Engineer: The target is phosphinothricin N-acetyltransferase, with this sequence: MSIDIRRARLQDAPAIAEVHDLAWRNAYRGVLPGLDLERMVERRGPVWWQRALRRKVAIIVLEVDGHVVGYATLGPSRMRSLPHRGEIYEIYLRPEYQGIGLGRRLFQTARSMLDDMRLKGLAVRALQANDVAMGFYRRLGGKPLVETGERIGDQILPVVVFGWDLG

The starting minibinder is: MKEAIRKIRDKKEINRLIQIVMQAKIETERQIDETTDEALRHPERKKEYKAILEALDARADELSEIFMALYNTLNNVEEEEAQ

A model of the two together, with the target as the first chain:
């Protein structure tokens, strides 16, 4: 099994879109209203990812045997109330590749890139109802810093912000 | 623009600019989402929405560069103070 983590290329857009589709449906079916989930997934199809890849947002992919099975997006923190300057915006694997250590490797690569960008301190937002993400970030040593909310459709859903590298 | 940002030494001013740019990034991302949703509902107007999305993408890219430059400047000022 050959595992590689690298910067995303334009040709990856269809594969990234598929990972997003599969991972979101797996994580959020029964958590998000079905119409909201469908709209959010449809919004981020291959064309959307092509446009994202042309922008200067840092996107990395995880390959297994030459196939993209995961991605992460990262950059400067959007959470103005916290001192943490780095953020992983999204980190997802195809469902069949979860729970075998690939998420940790992708996360560690994203942290290394944030360090190279001199973005000290890492914060990550996760829906509280996403049990897989909650367990994942706790096992990676993330500390729950704050509980807040995110508007999705007509609902405000609970969010936990995890932090690393600032105590 | 990035050269002007690198010369700012007042951390309060840098942080204020970070907040302003962050709000602009959030609003631009919201506009991209709304425009994408409209484009999906109206494939017959594909060319019009493509032009709008290209302009929004360019703004998002510029804002991201400014955002990163402000953080780099903040880091430099803090490192200088620690010496």
């Amino acid at each position: 099994m050959s595992i590689d983590i690298r910067r995303a290329r334009l040709q990856d857009a269809p594969a990234i879109a598929e990972v997003h589709d599969l991972a979101w449906r797996n994580a959020y079916r029964g958590v998000l209203p079905g119409l909201d989930l469908e709209r959010m997934v449809e919004r981020r199809g291959p064309v959307w990812w092509q446009r994202a890849l042309r922008r200067k947002v840092a996107i990395i992919v995880l390959e297994v045997d030459g196939h993209v099975v995961g991605y992460a997006t990262l950059g400067p923190s959007r959470m103005r109330s916290l001192p943490h300057r780095g953020e992983i915006y999204e980190i997802y694997l195809r469902p069949e590749y979860q729970g075998i250590g690939l998420g940790r490797r992708l996360f560690q690569t994203a942290r290394s890139m944030l360090d190279d960008m001199r973005l000290k301190g890492l914060a990550v937002r996760a829906l509280q109802a996403n049990d897989v993400a909650m367990g994942f970030y706790r096992r990676l040593g993330g500390k729950p810093l704050v509980e807040t909310g995110e508007r999705i459709g007509d609902q405000i859903l609970p969010v936990v912000v995890f932090g690393w590298d600032l105590g | 623009m990035k050269e002007a940002i690198r010369k700012i030494r007042d951390k309060k001013e840098i942080n204020r600019l970070i907040q302003i740019v962050m709000q602009a990034k959030i609003e631009t991302e919201r506009q991209i989402d709304e425009t994408t949703d409209e484009a999906l509902r109206h494939p017959e107007r594909k060319k019009e929405y493509k032009a709008i999305l290209e302009a929004l993408d360019a703004r998002a890219d510029e804002l991201s560069e400014i955002f990163m430059a402000l953080y780099n400047t903040l880091n430099n000022v803090e490192e200088e103070e620690a010496q």

Analyst: All the structures and binding outcomes here are computed predictions, not measurements.

Engineer: The first mutant changes the binder's glutamate 78 to lysine. What happens?

Analyst: Glu78, on helix 3, forms a salt bridge with the target's Arg85. The mutant comes out far behind the start in the prediction, with no reliable bound arrangement. Reversing the charge probably turns attraction into repulsion. The start remains the running best.

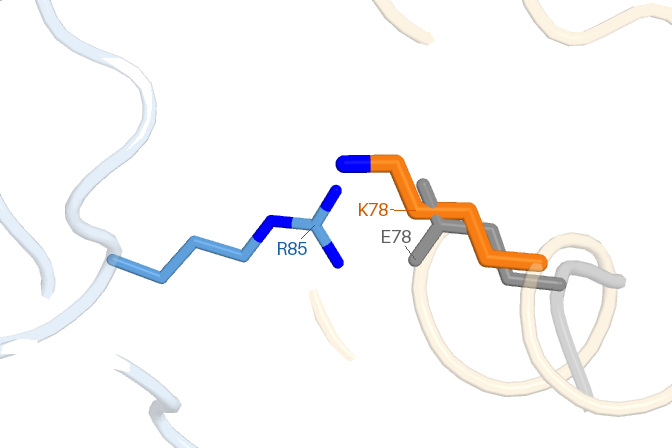
Glutamate 78 to lysine is overlaid on the earlier pose near the target's Arg85, with the old side chain gray, the new one orange and the target residue blue. In every panel, a dashed line is a polar contact in that particular model; the text follows the consensus of the predictions, so the two can differ.

Engineer: What about aspartate 57 to histidine?

Analyst: Asp57, also on helix 3, rests against the target's Arg51 and Arg55 and makes a salt bridge with Arg51. The edit is predicted to be strongly deleterious and is dropped. The binder's placement becomes uncertain, suggesting that a small acid suits these arginines better than a mostly neutral ring.

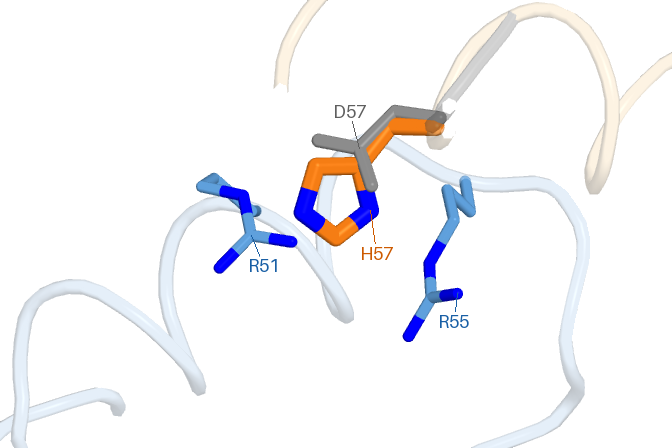
Aspartate 57 to histidine is overlaid on the earlier pose beside the target's Arg51 and Arg55.

Engineer: And aspartate 57 to glutamate?

Analyst: This keeps the charge facing those two target arginines and adds a methylene group. It comes out far behind in the prediction, without a dependable pose, so aspartate stays. Charge alone seems insufficient, and the carboxylate's exact position probably matters.

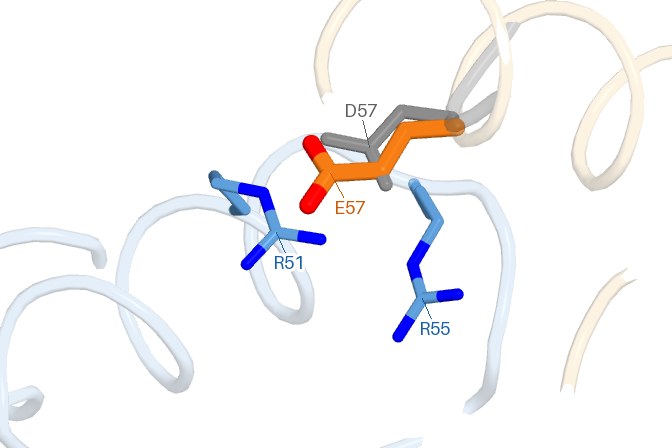
Aspartate 57 to glutamate is placed on the earlier pose with the target's Arg51 and Arg55.

Engineer: How does glutamate 54 to aspartate fare?

Analyst: Glu54, on helix 3, has no consistent partner on the target. The mutant comes out ahead in the prediction and becomes the running best. Asp54 forms a salt bridge with the target's Arg51, while the binder's Asp57 stops packing against that arginine but keeps its charge pairing. The shorter side chain may hold its carboxylate where the arginine can reach it.

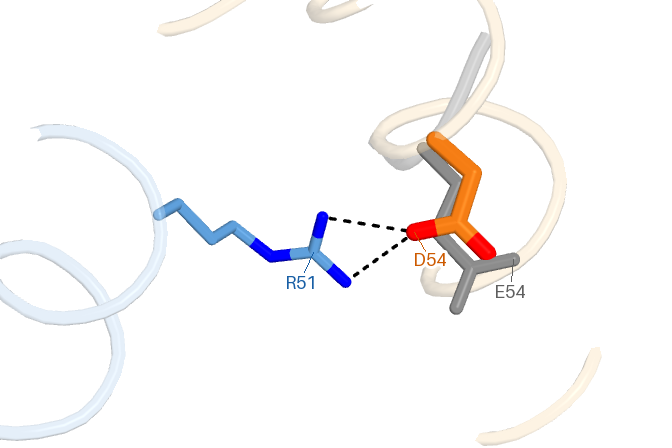
Glutamate 54 to aspartate is shown with the target's Arg51.

Engineer: With Asp54 in place, what does glutamate 78 to arginine do?

Analyst: It replaces the acid paired with the target's Arg85, and is predicted to be highly deleterious. No trustworthy complex emerges, plausibly because two positive groups would face each other. Glu78 stays.

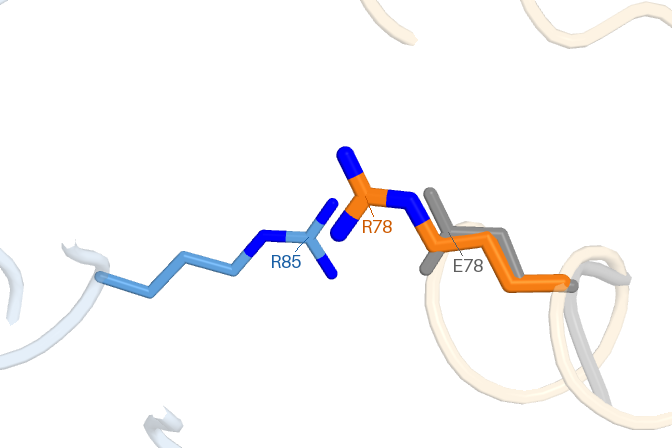
Glutamate 78 to arginine is superimposed on the earlier pose near the target's Arg85.

Engineer: What about aspartate 33 to glutamine, on helix 2?

Analyst: Asp33 lies against the target's Arg43 and forms a salt bridge with it. The mutant falls far behind the running best in the prediction and is set aside. Its binding position is unresolved. Glutamine can make hydrogen bonds, but it is longer and lacks the charge that probably holds this arginine.

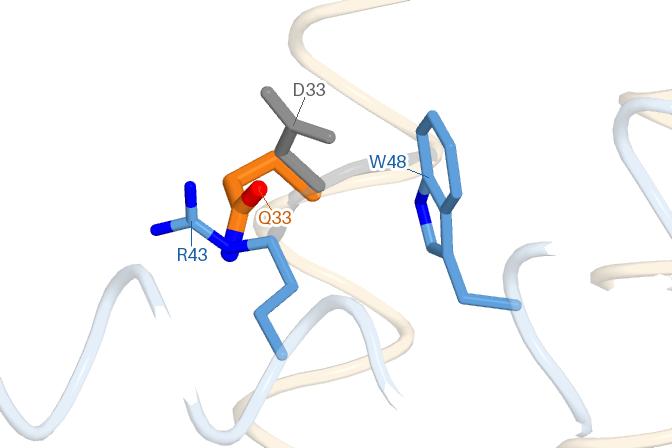
Aspartate 33 to glutamine is overlaid on the earlier pose with the target's Arg43 and Trp48.

Engineer: And methionine 22 to aspartate?

Analyst: Met22, on helix 2, packs against the target's Arg78 and Arg80. The edit is predicted to be deleterious, so methionine stays. Asp22 only grazes the two arginines. Arginine offers a hydrocarbon stem as well as a charge, and a long nonpolar side chain probably uses that surface better than a short acid can.

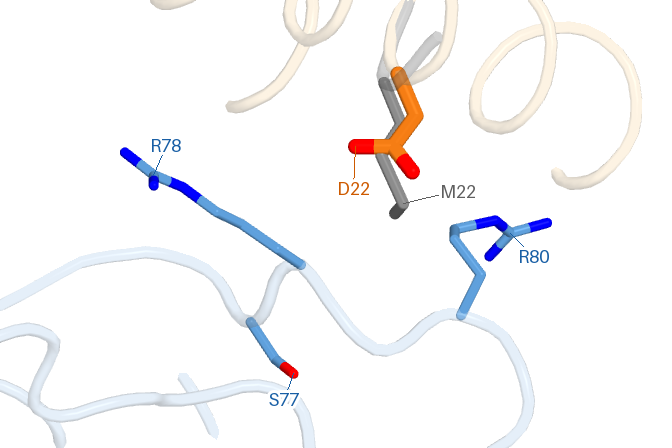
Methionine 22 to aspartate appears with the target's Ser77, Arg78 and Arg80.

Engineer: What comes of asparagine 76 to glutamine?

Analyst: Asn76, on helix 3, makes a hydrogen bond to the target's Arg118. The mutant comes out behind in the prediction and is not kept. Gln76 has no lasting contact with the target, likely because the extra length carries its amide out of position.

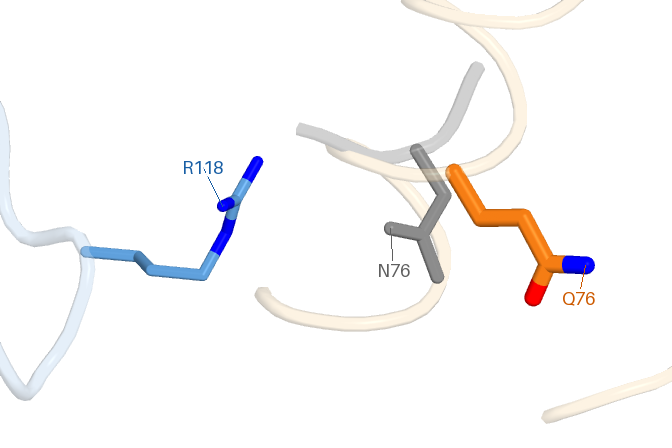
Asparagine 76 to glutamine is shown beside the target's Arg118.

Engineer: How about glutamate 65 to tyrosine?

Analyst: Glu65, on helix 3, touches the target's Lys56 and pairs with its charge. The edit is predicted to be strongly deleterious and is dropped. Tyr65 finds no stable partner, and the binder's Asp61 loses its hydrogen bond to that lysine's backbone. The missing charge, the bulky ring or both could be responsible.

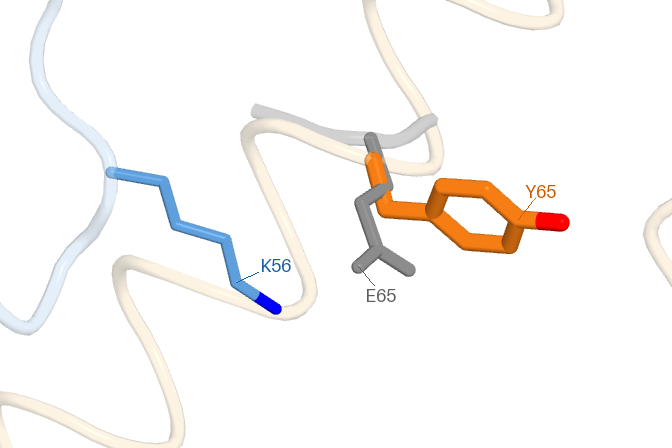
Glutamate 65 to tyrosine is shown with the target's Lys56.

Engineer: What happens with aspartate 57 to tryptophan?

Analyst: In the running best, Asp57 forms salt bridges with the target's Arg51 and Arg55 and leans on the latter. This mutant comes out far behind in the prediction and cannot be placed with confidence. The large ring removes the charge and probably crowds the site. Aspartate stays, favored over histidine, glutamate and tryptophan alike.

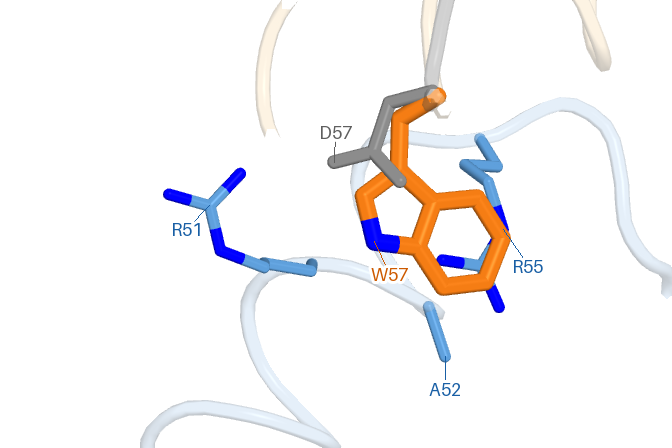
Aspartate 57 to tryptophan is laid onto the earlier pose with the target's Arg51, Ala52 and Arg55.

Engineer: And glutamate 78 to glycine?

Analyst: That removes the side chain bridging to the target's Arg85. The edit is predicted to be severely deleterious, leaves no clear pose and is discarded. No positive charge is added here, so losing the acid may be enough, though glycine could also loosen the helix.

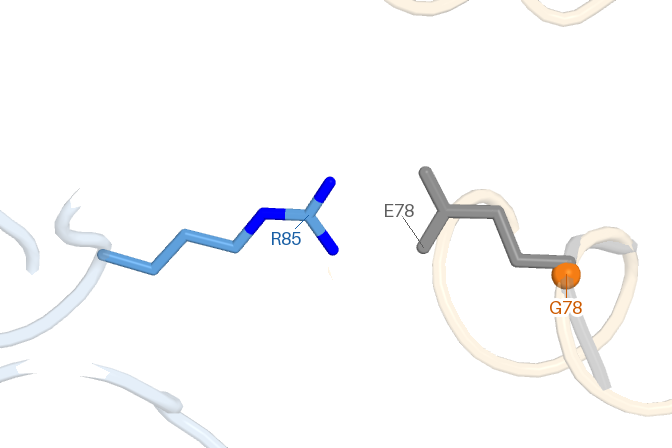
Glutamate 78 to glycine is overlaid on the earlier pose beside the target's Arg85.

Engineer: What does aspartate 37 to leucine do?

Analyst: Asp37, on helix 2, contacts the target's Arg39 and makes a salt bridge with its Arg43. The mutant lands far behind in the prediction, with no convincing bound arrangement, so Asp37 stays. Leucine can pack but cannot offset a positive charge, which is probably what this spot requires.

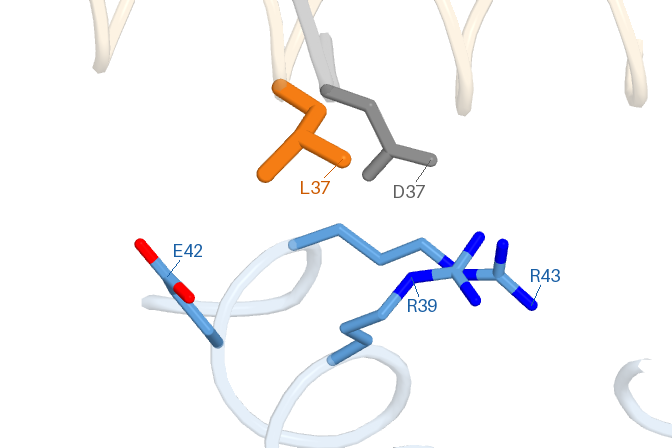
Aspartate 37 to leucine appears with the target's Arg39, Glu42 and Arg43.

Engineer: How does methionine 68 to phenylalanine fare?

Analyst: Met68, on helix 3, sits against the target's Pro76 and Leu119. The edit is predicted to be neutral, and the running best keeps methionine. Phe68 retains both contacts and reaches the target's Met117. The binder's Ile26 also meets the target's Arg78, and the binder's Tyr71 hydrogen-bonds to the backbone of the target's Arg118. This patch seems to accept either hydrophobic side chain, and the added contacts bring no predicted gain.

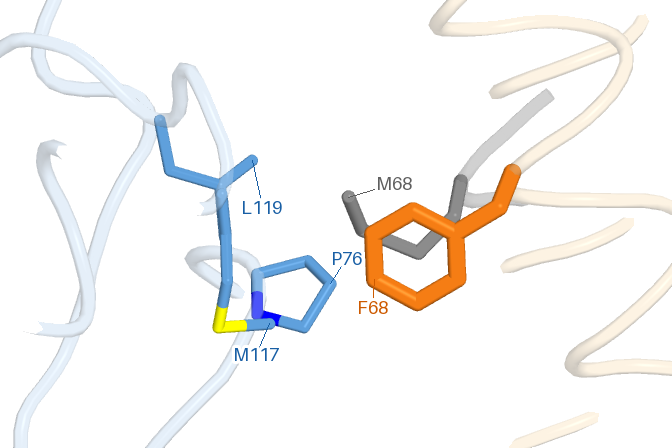
Methionine 68 to phenylalanine is shown with the target's Pro76, Met117 and Leu119.

Engineer: What about glutamate 79 to tryptophan?

Analyst: Glu79, near the end of helix 3, forms a salt bridge with the target's Arg118. In the prediction the mutant comes out far behind, and it is dropped. Its pose is uncertain, so the reason is an inference: an aromatic ring probably cannot replace the charge pair.

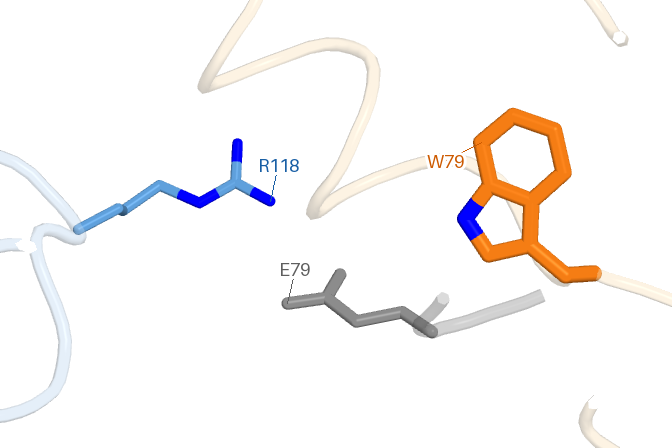
Glutamate 79 to tryptophan is placed on the earlier pose near the target's Arg118.

Engineer: And glutamate 78 to asparagine?

Analyst: The acid facing the target's Arg85 becomes a shorter, neutral amide. This is predicted to be strongly deleterious, with no reliable placement, so Glu78 stays. Lysine, arginine, glycine and asparagine all lack the negative charge, making the lost salt bridge the simplest shared explanation.

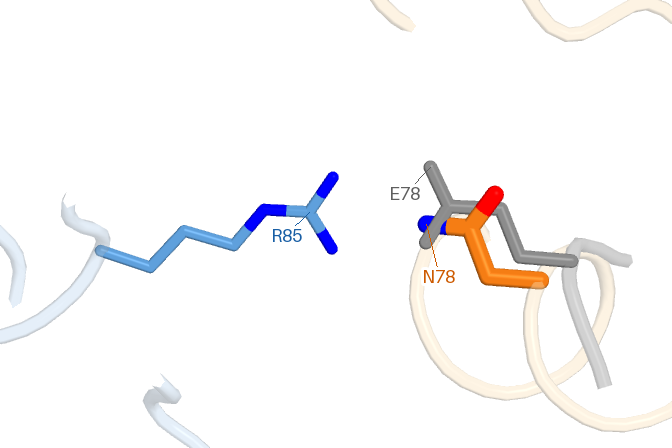
Glutamate 78 to asparagine is superimposed on the earlier pose with the target's Arg85.

Engineer: What comes of aspartate 61 to glutamate?

Analyst: Asp61, on helix 3, rests against the target's Arg55 and Lys56 and hydrogen-bonds to the lysine's backbone. The edit is predicted to be beneficial and gives a new running best. Glu61 makes a salt bridge with that lysine in place of the old contacts, while the binder's Glu65 loses both its packing and its bridge there. The binder's Asp57 again packs against the target's Arg51. Longer reach may let this region settle more comfortably.

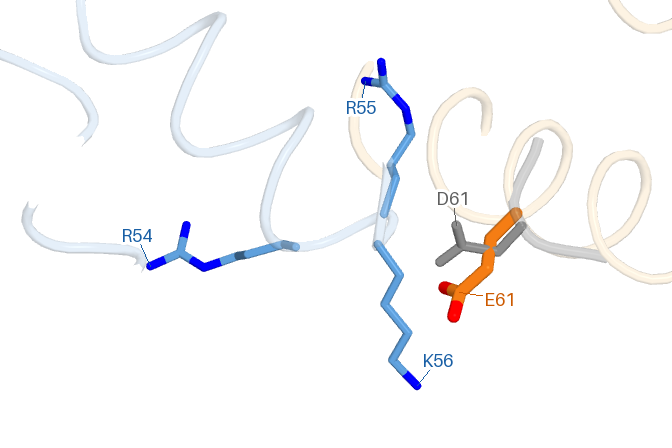
Aspartate 61 to glutamate appears with the target's Arg54, Arg55 and Lys56.

Engineer: From there, what about glutamate 61 to glutamine?

Analyst: This keeps the length but removes the charge paired with the target's Lys56. The mutant comes out ahead in the prediction and is carried forward. Gln61 lies against the target's Arg55. Elsewhere, the binder's Thr36 gains contact with the target's Trp48, and the binder's Gln19 leaves the target's Arg80. The salt bridge thus appears dispensable. Length may explain the advantage over aspartate, but the contacts do not clearly explain why the amide beats glutamate.

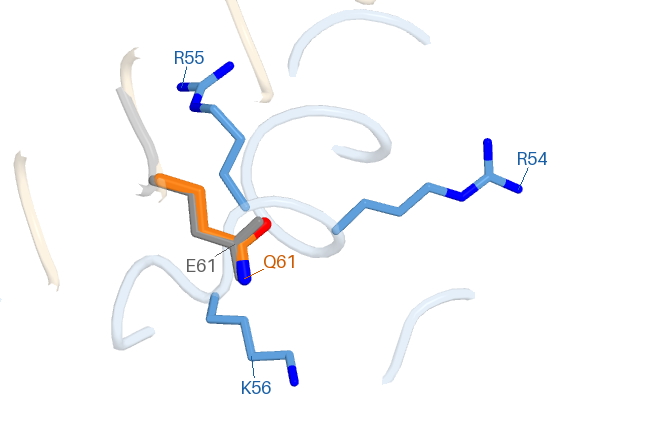
Glutamate 61 to glutamine is shown beside the target's Arg54, Arg55 and Lys56.

Engineer: How does phenylalanine 67 to isoleucine fare?

Analyst: Phe67, on helix 3, packs against the target's Pro76. The edit is predicted to be beneficial and joins the running best. Ile67 keeps that contact, the binder's Met22 now reaches the same proline, and the binder's Ile26 meets the target's Arg78. The binder's Glu29 loses a salt bridge to that arginine, and its Asp37 no longer touches the target's Arg39. A smaller hydrophobic side chain may let helix 2 fit more closely around this patch.

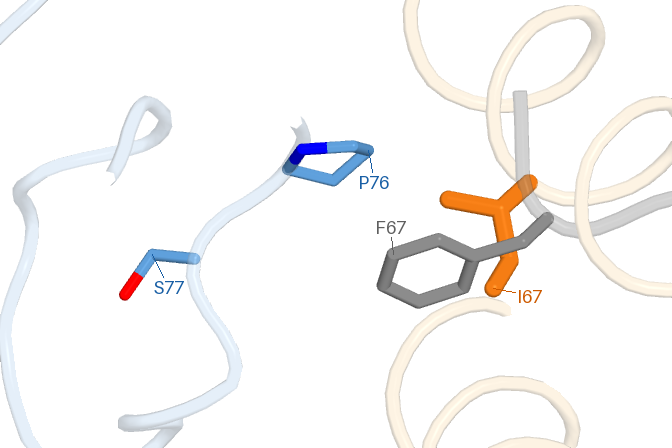
Phenylalanine 67 to isoleucine is shown with the target's Pro76 and Ser77.

Engineer: Which design is best overall?

Analyst: The one combining glutamate 54 to aspartate, aspartate 61 to glutamine and phenylalanine 67 to isoleucine. It comes out far ahead of the start in the prediction, with a confidently modelled interface.

Its sequence is: MKEAIRKIRDKKEINRLIQIVMQAKIETERQIDETTDEALRHPERKKEYKAILDALDARAQELSEIIMALYNTLNNVEEEEAQ

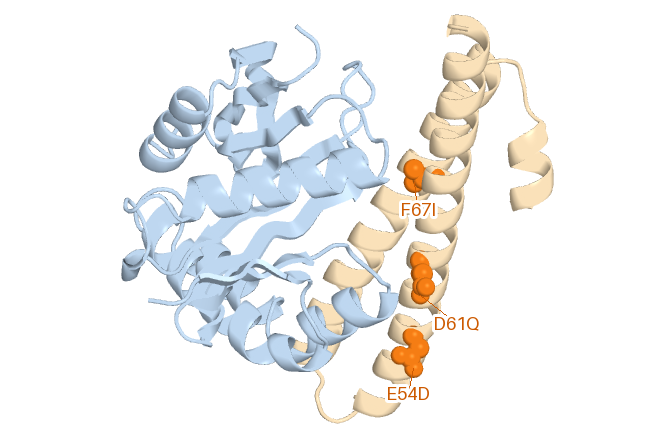
The whole final complex shows the target in pale blue and the binder in pale orange, with side chains that differ from the start as orange spheres.

Engineer: So what does this target want from a binder?

Analyst: The predictions favor well-placed acids against an arginine-rich surface. The binder's Asp33 and Asp37 meet the target's Arg43, its Asp54 and Asp57 pair with the target's Arg51, and Asp57 also bridges to the target's Arg55. The binder's Glu78 and Glu79 pair with the target's Arg85 and Arg118, respectively. Length matters too: the shorter option is favored at binder positions 54, 57 and 76, and the longer, neutral glutamine at 61.

Around the target's Pro76, they favor hydrophobic packing from the binder: methionine at 22, isoleucine over phenylalanine at 67, and methionine or phenylalanine at 68. The binder's Tyr71 and Asn75 add packing and hydrogen bonds nearby, though no mutant tests them.

The predictions argue against removing the acids at binder positions 33, 37, 57, 78 and 79, against tyrosine at 65, and against trading Met22 for aspartate merely because arginines lie close by.